# Mutating a minibinder against glutathione S-transferase U14

The target was glutathione S-transferase U14 from Arabidopsis thaliana.

Target sequence: MAQNDTVKLIGCSDDPFSIRPRVALHLKSIKYEYLEEPDDDLGEKSQLLLKSNPIHKKTPVLIHGDLAICESLNIVQYLDEAWPSDPSILPSNAYDRASARFWAQYIDDKCFEAANALTGANNDEERIAATGKLTECLAILEETFQKSSKGLGFFGGETIGYLDIACAALLGPISVIEMFSADKFVREETTPGLIQWAVRFRAHEAVRPYMPTVEEVTELVKQRIEEGFKRNFKSNVSTSEYE

Starting binder: MWFRIYVLKPPKEEVEKIKKIYSDFNKDLSDKQVMSIIMASESGENFGLPLKIIEDEENVEAIFLKPR

In silico complex, binder last:
């Protein structure tokens, strides 16, 4: 089973979920090889990815010896179980574990659903509705932070835990949407805990190497808009994906 | 970066021409709606409304995001 203890992580810098196992691996002090999945904007997926996750064909994938573990939060739970020594990522109490898993699923289901609906809205009514849903889900997540942090810095209390890692995947996408929206979604008036949490989380030694700064994201977005601009009306659509 | 960014930048004259056509059928389209129509026509798929419109002297520029 674990006769070959090599650890590899297939990830993608354009995949918000790939940060989750990177943070977990760092917290556990696990040595691993990071494999950047090549440009999936142009359609071709590597043979290694297709072999390792043939069902969803998506990053991230953890390769532990000859075993492939798929889905970002499933990977985090696997790491916590396979390397059970300190620090633990999930709480030890059964209710707290169940609660952390519930809220992590809430993020992936409701928060990402609202964010995606906002970007793809077909009319103003749909965009207003999606904006309201994103605002609502972040307000609920703020309330959850207040309860679960117990006045400390993270969802897990004094240290980064499972729900902090789950929430990490939202930080990038929300910041990009905010760059193109009239309103901030994470802001002092409605989500004061999440504002302060994001500062602490981004600064943490287990996170900072793997999460670009807001300034780095801003420059990347600006660069990709500039790469796509200069097309006249008769040209095809310009994107980074068509470079 | 977590999203694919698409940019569409037709001349202003084309945007106004399409607005005029629809106005003749009692439909007053916004710039965002016109750009959504042009994007669907150019790409062959629905992108929804753009998140942002930027104008300069000659063109209307629309920015669309699609999740990966």
């Amino acid at each position: 089973m674990a006769q070959n203890d090599t650890v590899k992580l297939i990830g993608c810098s354009d995949d918000p979920f790939s940060i989750r196992p990177r943070v977990a691996l760092h917290l556990k002090s696990i040595k691993y090889e990071y494999l950047e999945e090549p440009d999936d904007d142009l359609g071709e997926k590597s043979q290694l990815l297709l072999k390792s996750n043939p069902i969803h064909k998506k990053t991230p994938v953890l390769i532990h010896g000859d075993l492939a573990i798929c889905e970002s939060l499933n990977i985090v739970q696997y790491l916590d179980e396979a390397w059970p020594s300190d620090p633990s990522i999930l709480p030890s109490n059964a209710y707290d574990r169940a609660s952390a898993r519930f809220w992590a699923q809430y993020i992936d289901d409701k928060c990402f659903e609202a964010a995606n609906a906002l970007t793809g809205a077909n009319n103003d009514e749909e965009r207003i509705a999606a904006t309201g849903k994103l605002t609502e889900c972040l307000a609920i997540l703020e309330e959850t932070f207040q309860k679960s942090s117990k006045g400390l810095g993270f969802f897990g209390g004094e240290t980064i835990g499972y729900l902090d890692i789950a929430c990490a995947a939202l930080l990038g996408p929300i910041s990009v949407i905010e760059m193109f929206s009239a309103d901030k979604f994470v802001r002092e008036e409605t989500t004061p805990g999440l504002i302060q949490w994001a500062v602490r989380f981004r600064a943490h030694e287990a996170v900072r190497p793997y999460m670009p700064t807001v300034e780095e994201v801003t420059e990347l977005v600006k660069q990709r808009i500039e790469e796509g601009f200069k097309r006249n009306f008769k040209s095809n659509v310009s994107t980074s994906e068509y470079e | 970066m977590w999203f694919r960014i698409y940019v569409l930048k037709p001349p202003k004259e084309e945007v106004e021409k399409i607005k005029k056509i629809y106005s003749d059928f009692n439909k007053d389209l916004s710039d965002k709606q016109v750009m959504s129509i042009i994007m669907a026509s150019e790409s062959g798929e629905n992108f929804g409304l753009p998140l942002k419109i930027i104008e300069d002297e000659e063109n209307v520029e629309a920015i669309f995001l699609k999740p990966r």

Every structure and outcome here was computed from predictions of the binding interface, and none was measured.

## M1D and R4D

In this model, M1D with R4D appeared to leave the binder far worse at binding the target. Binder Met1 had rested against the target's Leu220 and Val221, while binder Arg4 formed a salt bridge with target Asp41. The aspartates lost these contacts and brought negative charge toward an acidic target loop, probably adding repulsion. The starting design remained the template, the best so far and the base for the next candidate.

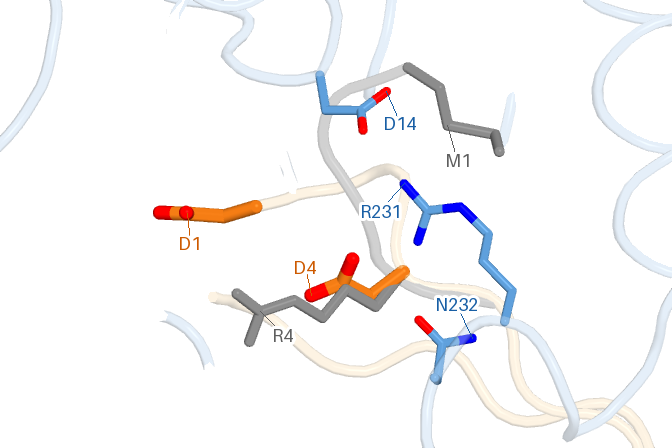
M1D and R4D with target Asp14, Arg231 and Asn232, the old binder overlaid on the new pose (old side chains gray, new orange, target residues blue). Here and below, any dashes link polar atoms that lie close in one sampled model; the description keeps to bonds found in a majority of the models.

## F25K

F25K was flagged for a predicted affinity gain. Phe25, in the binder's first helix, had no stable target contact, and lysine only grazed target Glu243. However, binder Ile18 and Ile37 now settled against target Tyr242. A positive charge may have helped draw the target's acidic tail toward the binder's helices. This candidate became the template.

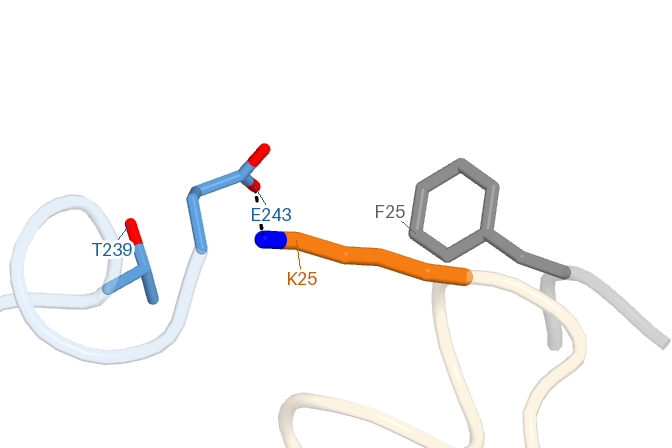
F25K with target Thr239 and Glu243.

## F3Y and L51M

Predicted affinity following F3Y and L51M turned out higher. Binder Tyr3 kept phenylalanine's place against target Thr119, Pro173, Val176 and Ile177. Binder Met51 retained target Thr119 and Phe180 but exchanged Arg127 for Leu118. Flexible methionine may have suited that largely nonpolar patch, though neither mutation was tested alone. Both were carried forward.

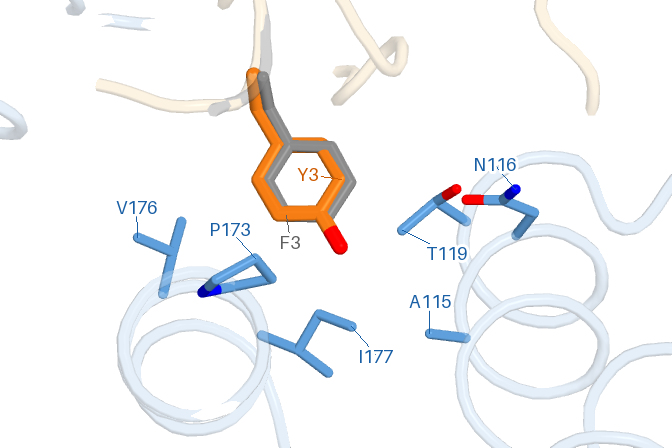
F3Y with target Thr119, Pro173, Val176 and Ile177.

## V7I, P11I and L49Y

Together, V7I, P11I and L49Y made modelled binding much weaker. Binder Tyr49 kept leucine's backbone hydrogen bond to target Ala121 but lost the one to Arg127. Binder Ile7 still met target Ile225, and position 11 stayed out of steady contact. The pose shifted, and binder Trp2 lost its backbone bond to target Asp14, suggesting a disturbance beyond the mutated sites. The template stayed.

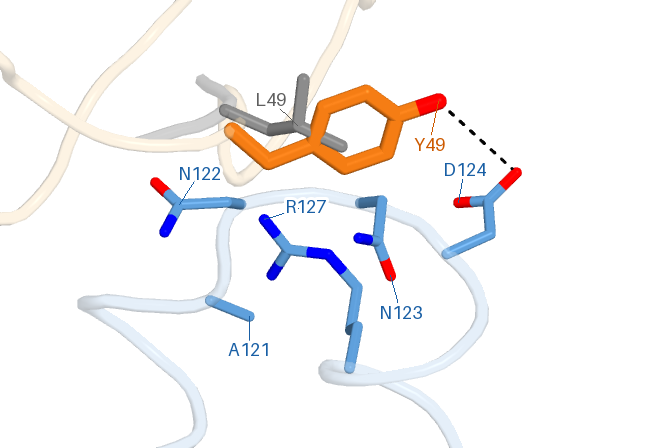
L49Y with target Ala121, Asn122, Asn123, Asp124 and Arg127.

## W2E and P67T

The prediction flagged W2E with P67T as a possible affinity loss. Binder Trp2 had covered target Pro16, Gly172, Pro173, Val176, Pro212 and Val217. Glutamate kept only Pro16 and Pro173 and lost the backbone bond to target Asp14. Binder position 67 made only glancing contact either way, so placing a charge in a hydrophobic pocket seemed the likelier cause. Neither mutation was kept.

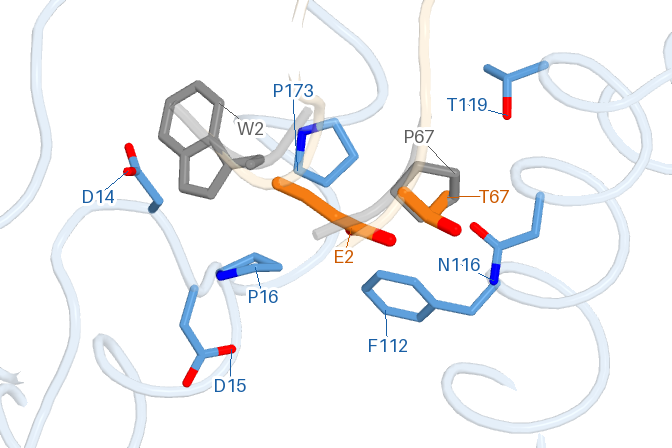
W2E and P67T with target Asp14, Pro16, Asn116, Thr119 and Pro173.

## V7W, G48S and L49T

Computed affinity after V7W, G48S and L49T came out lower. Binder Trp7 reached target Phe229, and binder Ser48 hydrogen-bonded to the backbone of target Thr119. But binder Thr49 no longer lay against target Asp124, and the binder's Trp2, Lys25 and Asn46 lost hydrogen bonds to the target. Those losses apparently outweighed the additions, and the template was retained.

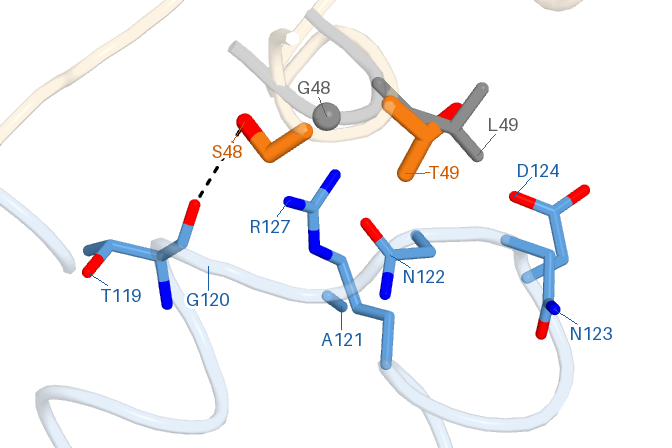
L49T and G48S with target Thr119, Gly120, Ala121, Asn122 and Arg127.

## W2L and I5W

W2L with I5W appeared to weaken binding in the model. Binder Trp5 added target Phe180 and Ile225 to isoleucine's contacts, while binder Val7 lost Ile225. The smaller binder Leu2 no longer reached target Pro173, Pro212 or Val217, perhaps leaving that pocket underfilled. The pair was dropped.

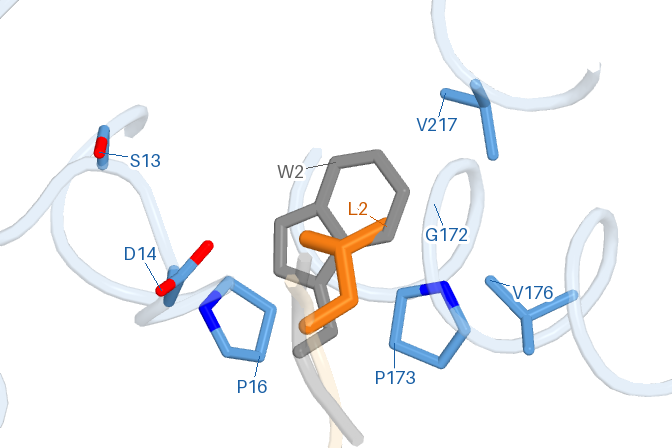
W2L with target Asp14, Pro16, Pro173, Val176 and Val217.

## Y6R, K25R and N46S

Y6R, K25R and N46S drew a flag for a large predicted affinity loss. In the template, binder Lys25 hydrogen-bonded to the backbone of target Tyr242, and binder Asn46 to target Asn122. Neither replacement held a steady contact, nor did binder position 6 before or after, and the pose moved. Arginine preserved lysine's charge, but these polar contacts may also have depended on geometry. The template was unchanged.

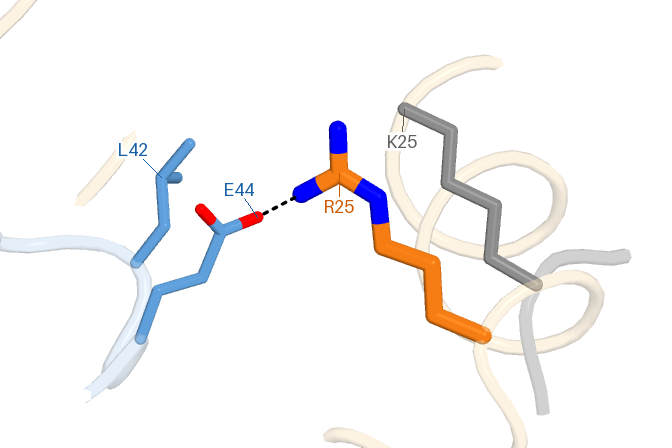
K25R with target Leu42 and Glu44, the old binder overlaid on the new pose.

## M1Y

Modelled affinity following M1Y turned out lower. Binder Met1 had leaned on target Val221 and Arg224, with its backbone bonded to target Asp14. Tyrosine instead engaged target Ser13, Pro212 and Leu220. The rigid ring may have fitted poorly where the flexible chain had lain, and methionine stayed.

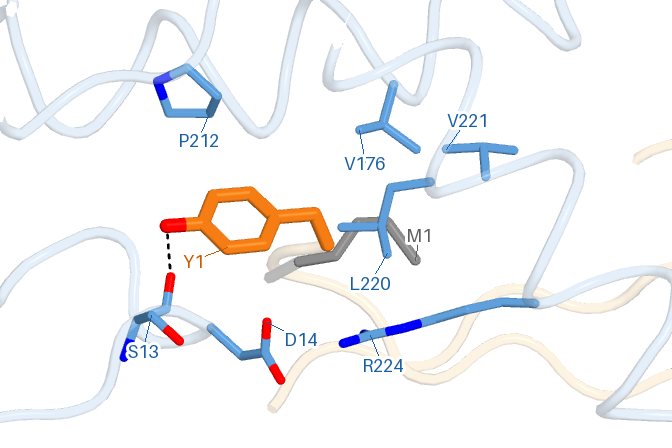
M1Y with target Ser13, Asp14, Pro212, Leu220, Val221 and Arg224.

## R4K, I37W and L65E

In the model, R4K, I37W and L65E left a far weaker binder. Binder Lys4 formed a salt bridge with target Asp39 in place of Asp40 and Asp41, and binder Trp37 kept contact with target Tyr242. Binder Glu65 lost target Phe180 and put a charge beside Val176 and Ile177, while binder Trp2 slipped off target Pro173 and Val176. An acid on that greasy surface was a plausible cause, though not isolated. None was adopted.

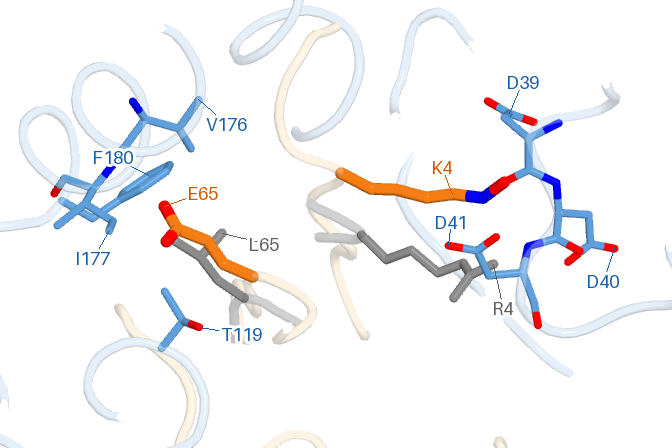
R4K and L65E with target Asp39, Asp40, Asp41, Val176, Ile177 and Phe180.

## V7F and I18M

The flag on V7F with I18M was a steep drop in expected affinity. Binder Val7 had sat against target Ile225 and Gly228, and binder Ile18 against target Tyr242. The candidate could not be placed reliably, so its contacts offered no explanation. The template stood.

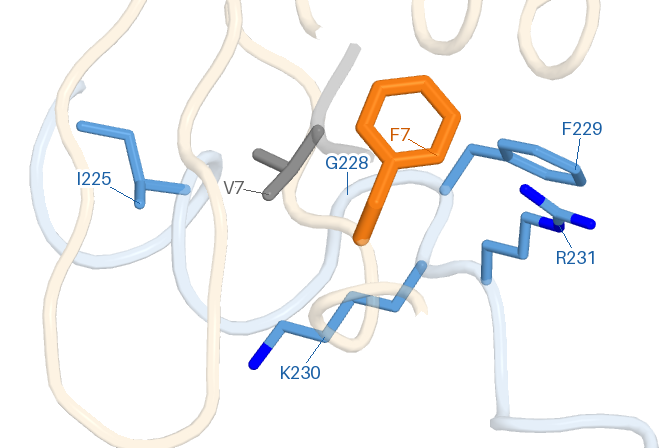
V7F overlaid on the earlier design's pose, with target Ile225, Gly228 and Phe229.

## L65F

Predicted affinity fell after L65F. Binder Phe65 touched target Thr119, Val176 and Phe180, just as leucine had, but the binder's Tyr22 and Lys25 lost their hold on target Tyr242. The extra bulk may have nudged the binder without reaching anything new itself. Leucine was kept.

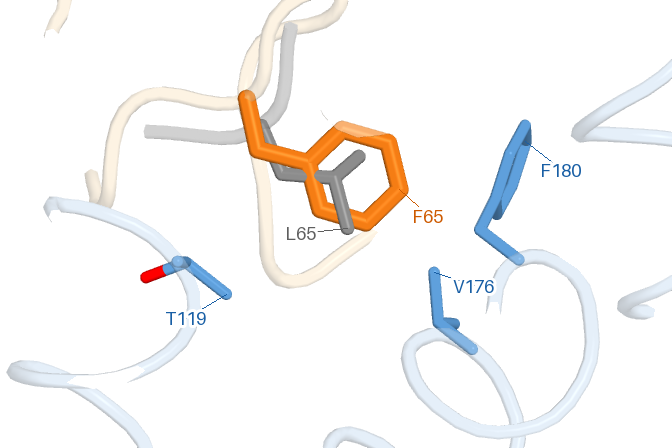
L65F with target Thr119, Val176 and Phe180.

## E14D and E42R

In this model, E14D with E42R appeared to leave binding about the same. Both glutamates, on the binder's helices, had only brushed the target. Binder Asp14 hydrogen-bonded to the backbone of target Val237, and binder Arg42 to that of target Asn236 while touching Phe233. Such bonds compete with water, which may explain why they added little. The template was not replaced.

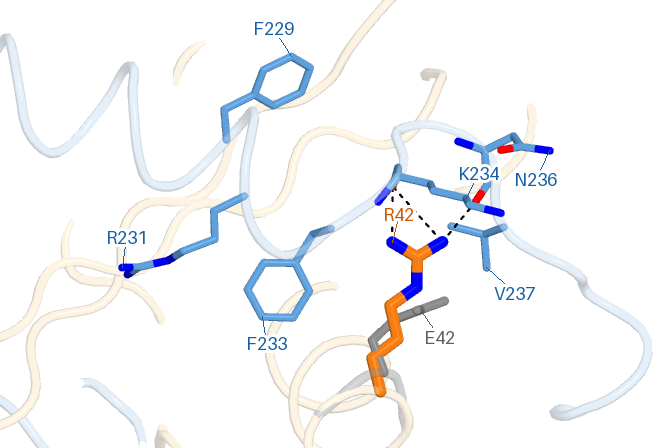
E42R with target Phe233, Lys234, Asn236 and Val237.

## W2E and V7M

W2E with V7M was flagged for a large loss of computed affinity. The mutations removed the binder's ring from the pocket around target Pro173 and lengthened the side chain facing target Ile225. No trustworthy pose emerged to explain the result, although it echoed the earlier candidate containing W2E. Both were discarded.

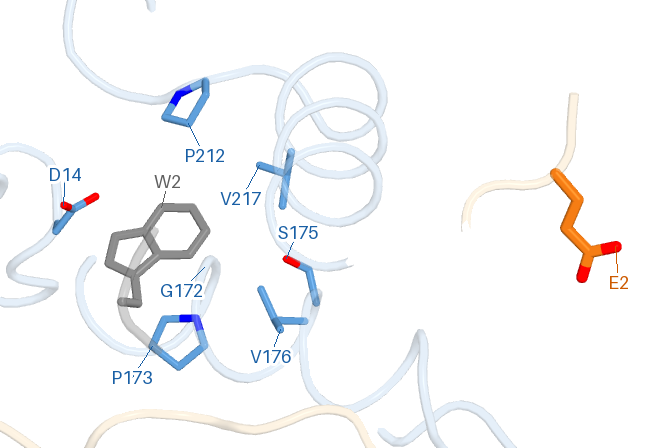
W2E overlaid on the earlier design's pose, with target Asp14, Pro173, Val176 and Pro212.

## W2Y, Y3F and S41K

Predicted affinity following W2Y, Y3F and S41K came out higher. Binder Tyr2 kept the backbone bond to target Asp14 and contact with Pro16 and Pro173. It gave up tryptophan's other partners for target Phe112 and a hydrogen bond to Asn116, which may suit a ring with a polar tip.

The restored binder Phe3 added target Ala115. Binder Lys41 stayed against target Tyr242 and, like serine, bonded to target Glu241, now through that residue's backbone. The credit could not be divided, and all three entered the template.

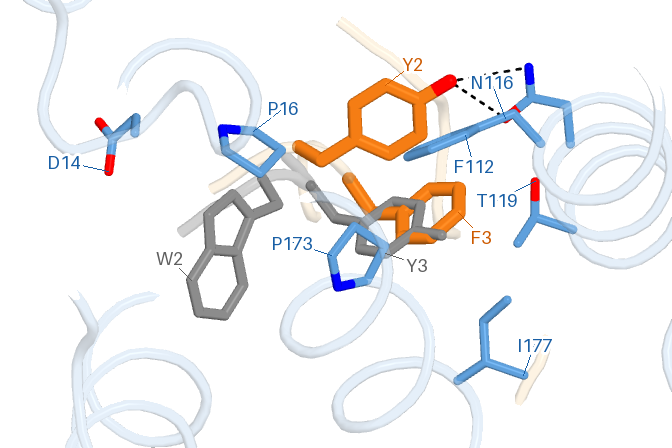
W2Y and Y3F with target Asp14, Pro16, Phe112, Asn116, Thr119 and Pro173.

## P11L and K41S

P11L with K41S appeared to make modelled binding far worse. The binder took a different pose: its position 11 left target Ser235 for Asn123, Asp124 and Arg127, while its Ser41 lost target Glu241 and Tyr242. Earlier templates had tolerated that serine, so losing proline's constraint on the loop may have mattered more. Neither mutation was carried forward.

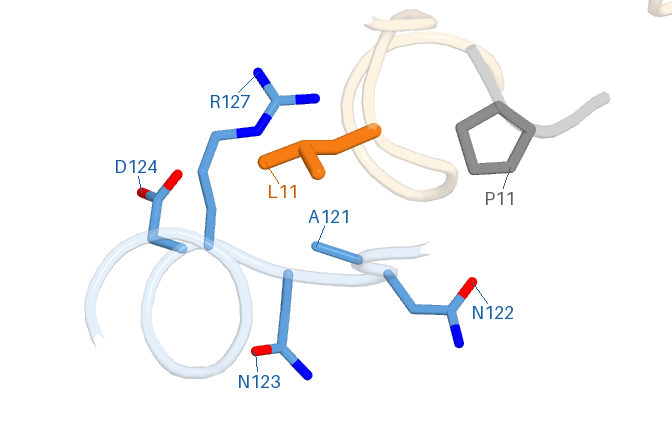
P11L with target Asn123, Asp124 and Arg127, the old binder overlaid on the new pose.

## W2Y, F25K, S41K and L51M together

The best design came from the W2Y, Y3F and S41K candidate and was predicted to bind far better than the start. With position 3 back to phenylalanine, its net mutations were W2Y, F25K, S41K and L51M.

Final binder: MYFRIYVLKPPKEEVEKIKKIYSDKNKDLSDKQVMSIIMAKESGENFGLPMKIIEDEENVEAIFLKPR

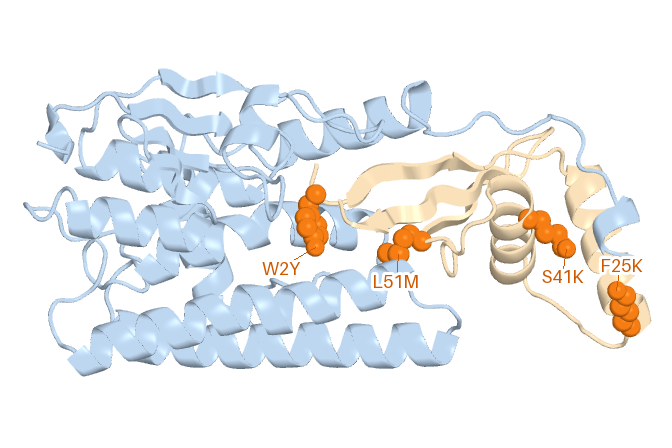
The whole final complex, with the target pale blue, the binder pale orange and side chains that differ from the start as orange spheres.

## What this target wants from a binder

The predictions favored methionine at binder position 1, followed by aromatic rings at 2 and 3 around target Pro173, with a backbone bond to target Asp14. They favored nonpolar chains of moderate size, binder Met51 and Leu65, against target Thr119 and Phe180. Binder Ile5 and Val7 covered the target helix bearing Val221 and Ile225.

Around that core, binder Asn46 and the backbone of Leu49 held the target's Ala121 to Arg127 stretch, while binder Ile18, Ile37, Lys25 and Lys41 gathered around target Tyr242. Of the gains, only F25K was isolated.

The predictions disfavored tyrosine at binder position 1 and phenylalanine at 65, each tested alone. Combined mutations argued, less directly, against acids at binder positions 1, 2, 4 and 65, larger residues at 7, and replacing Pro11 or Leu49. New contacts were often not enough when established ones were lost along the way.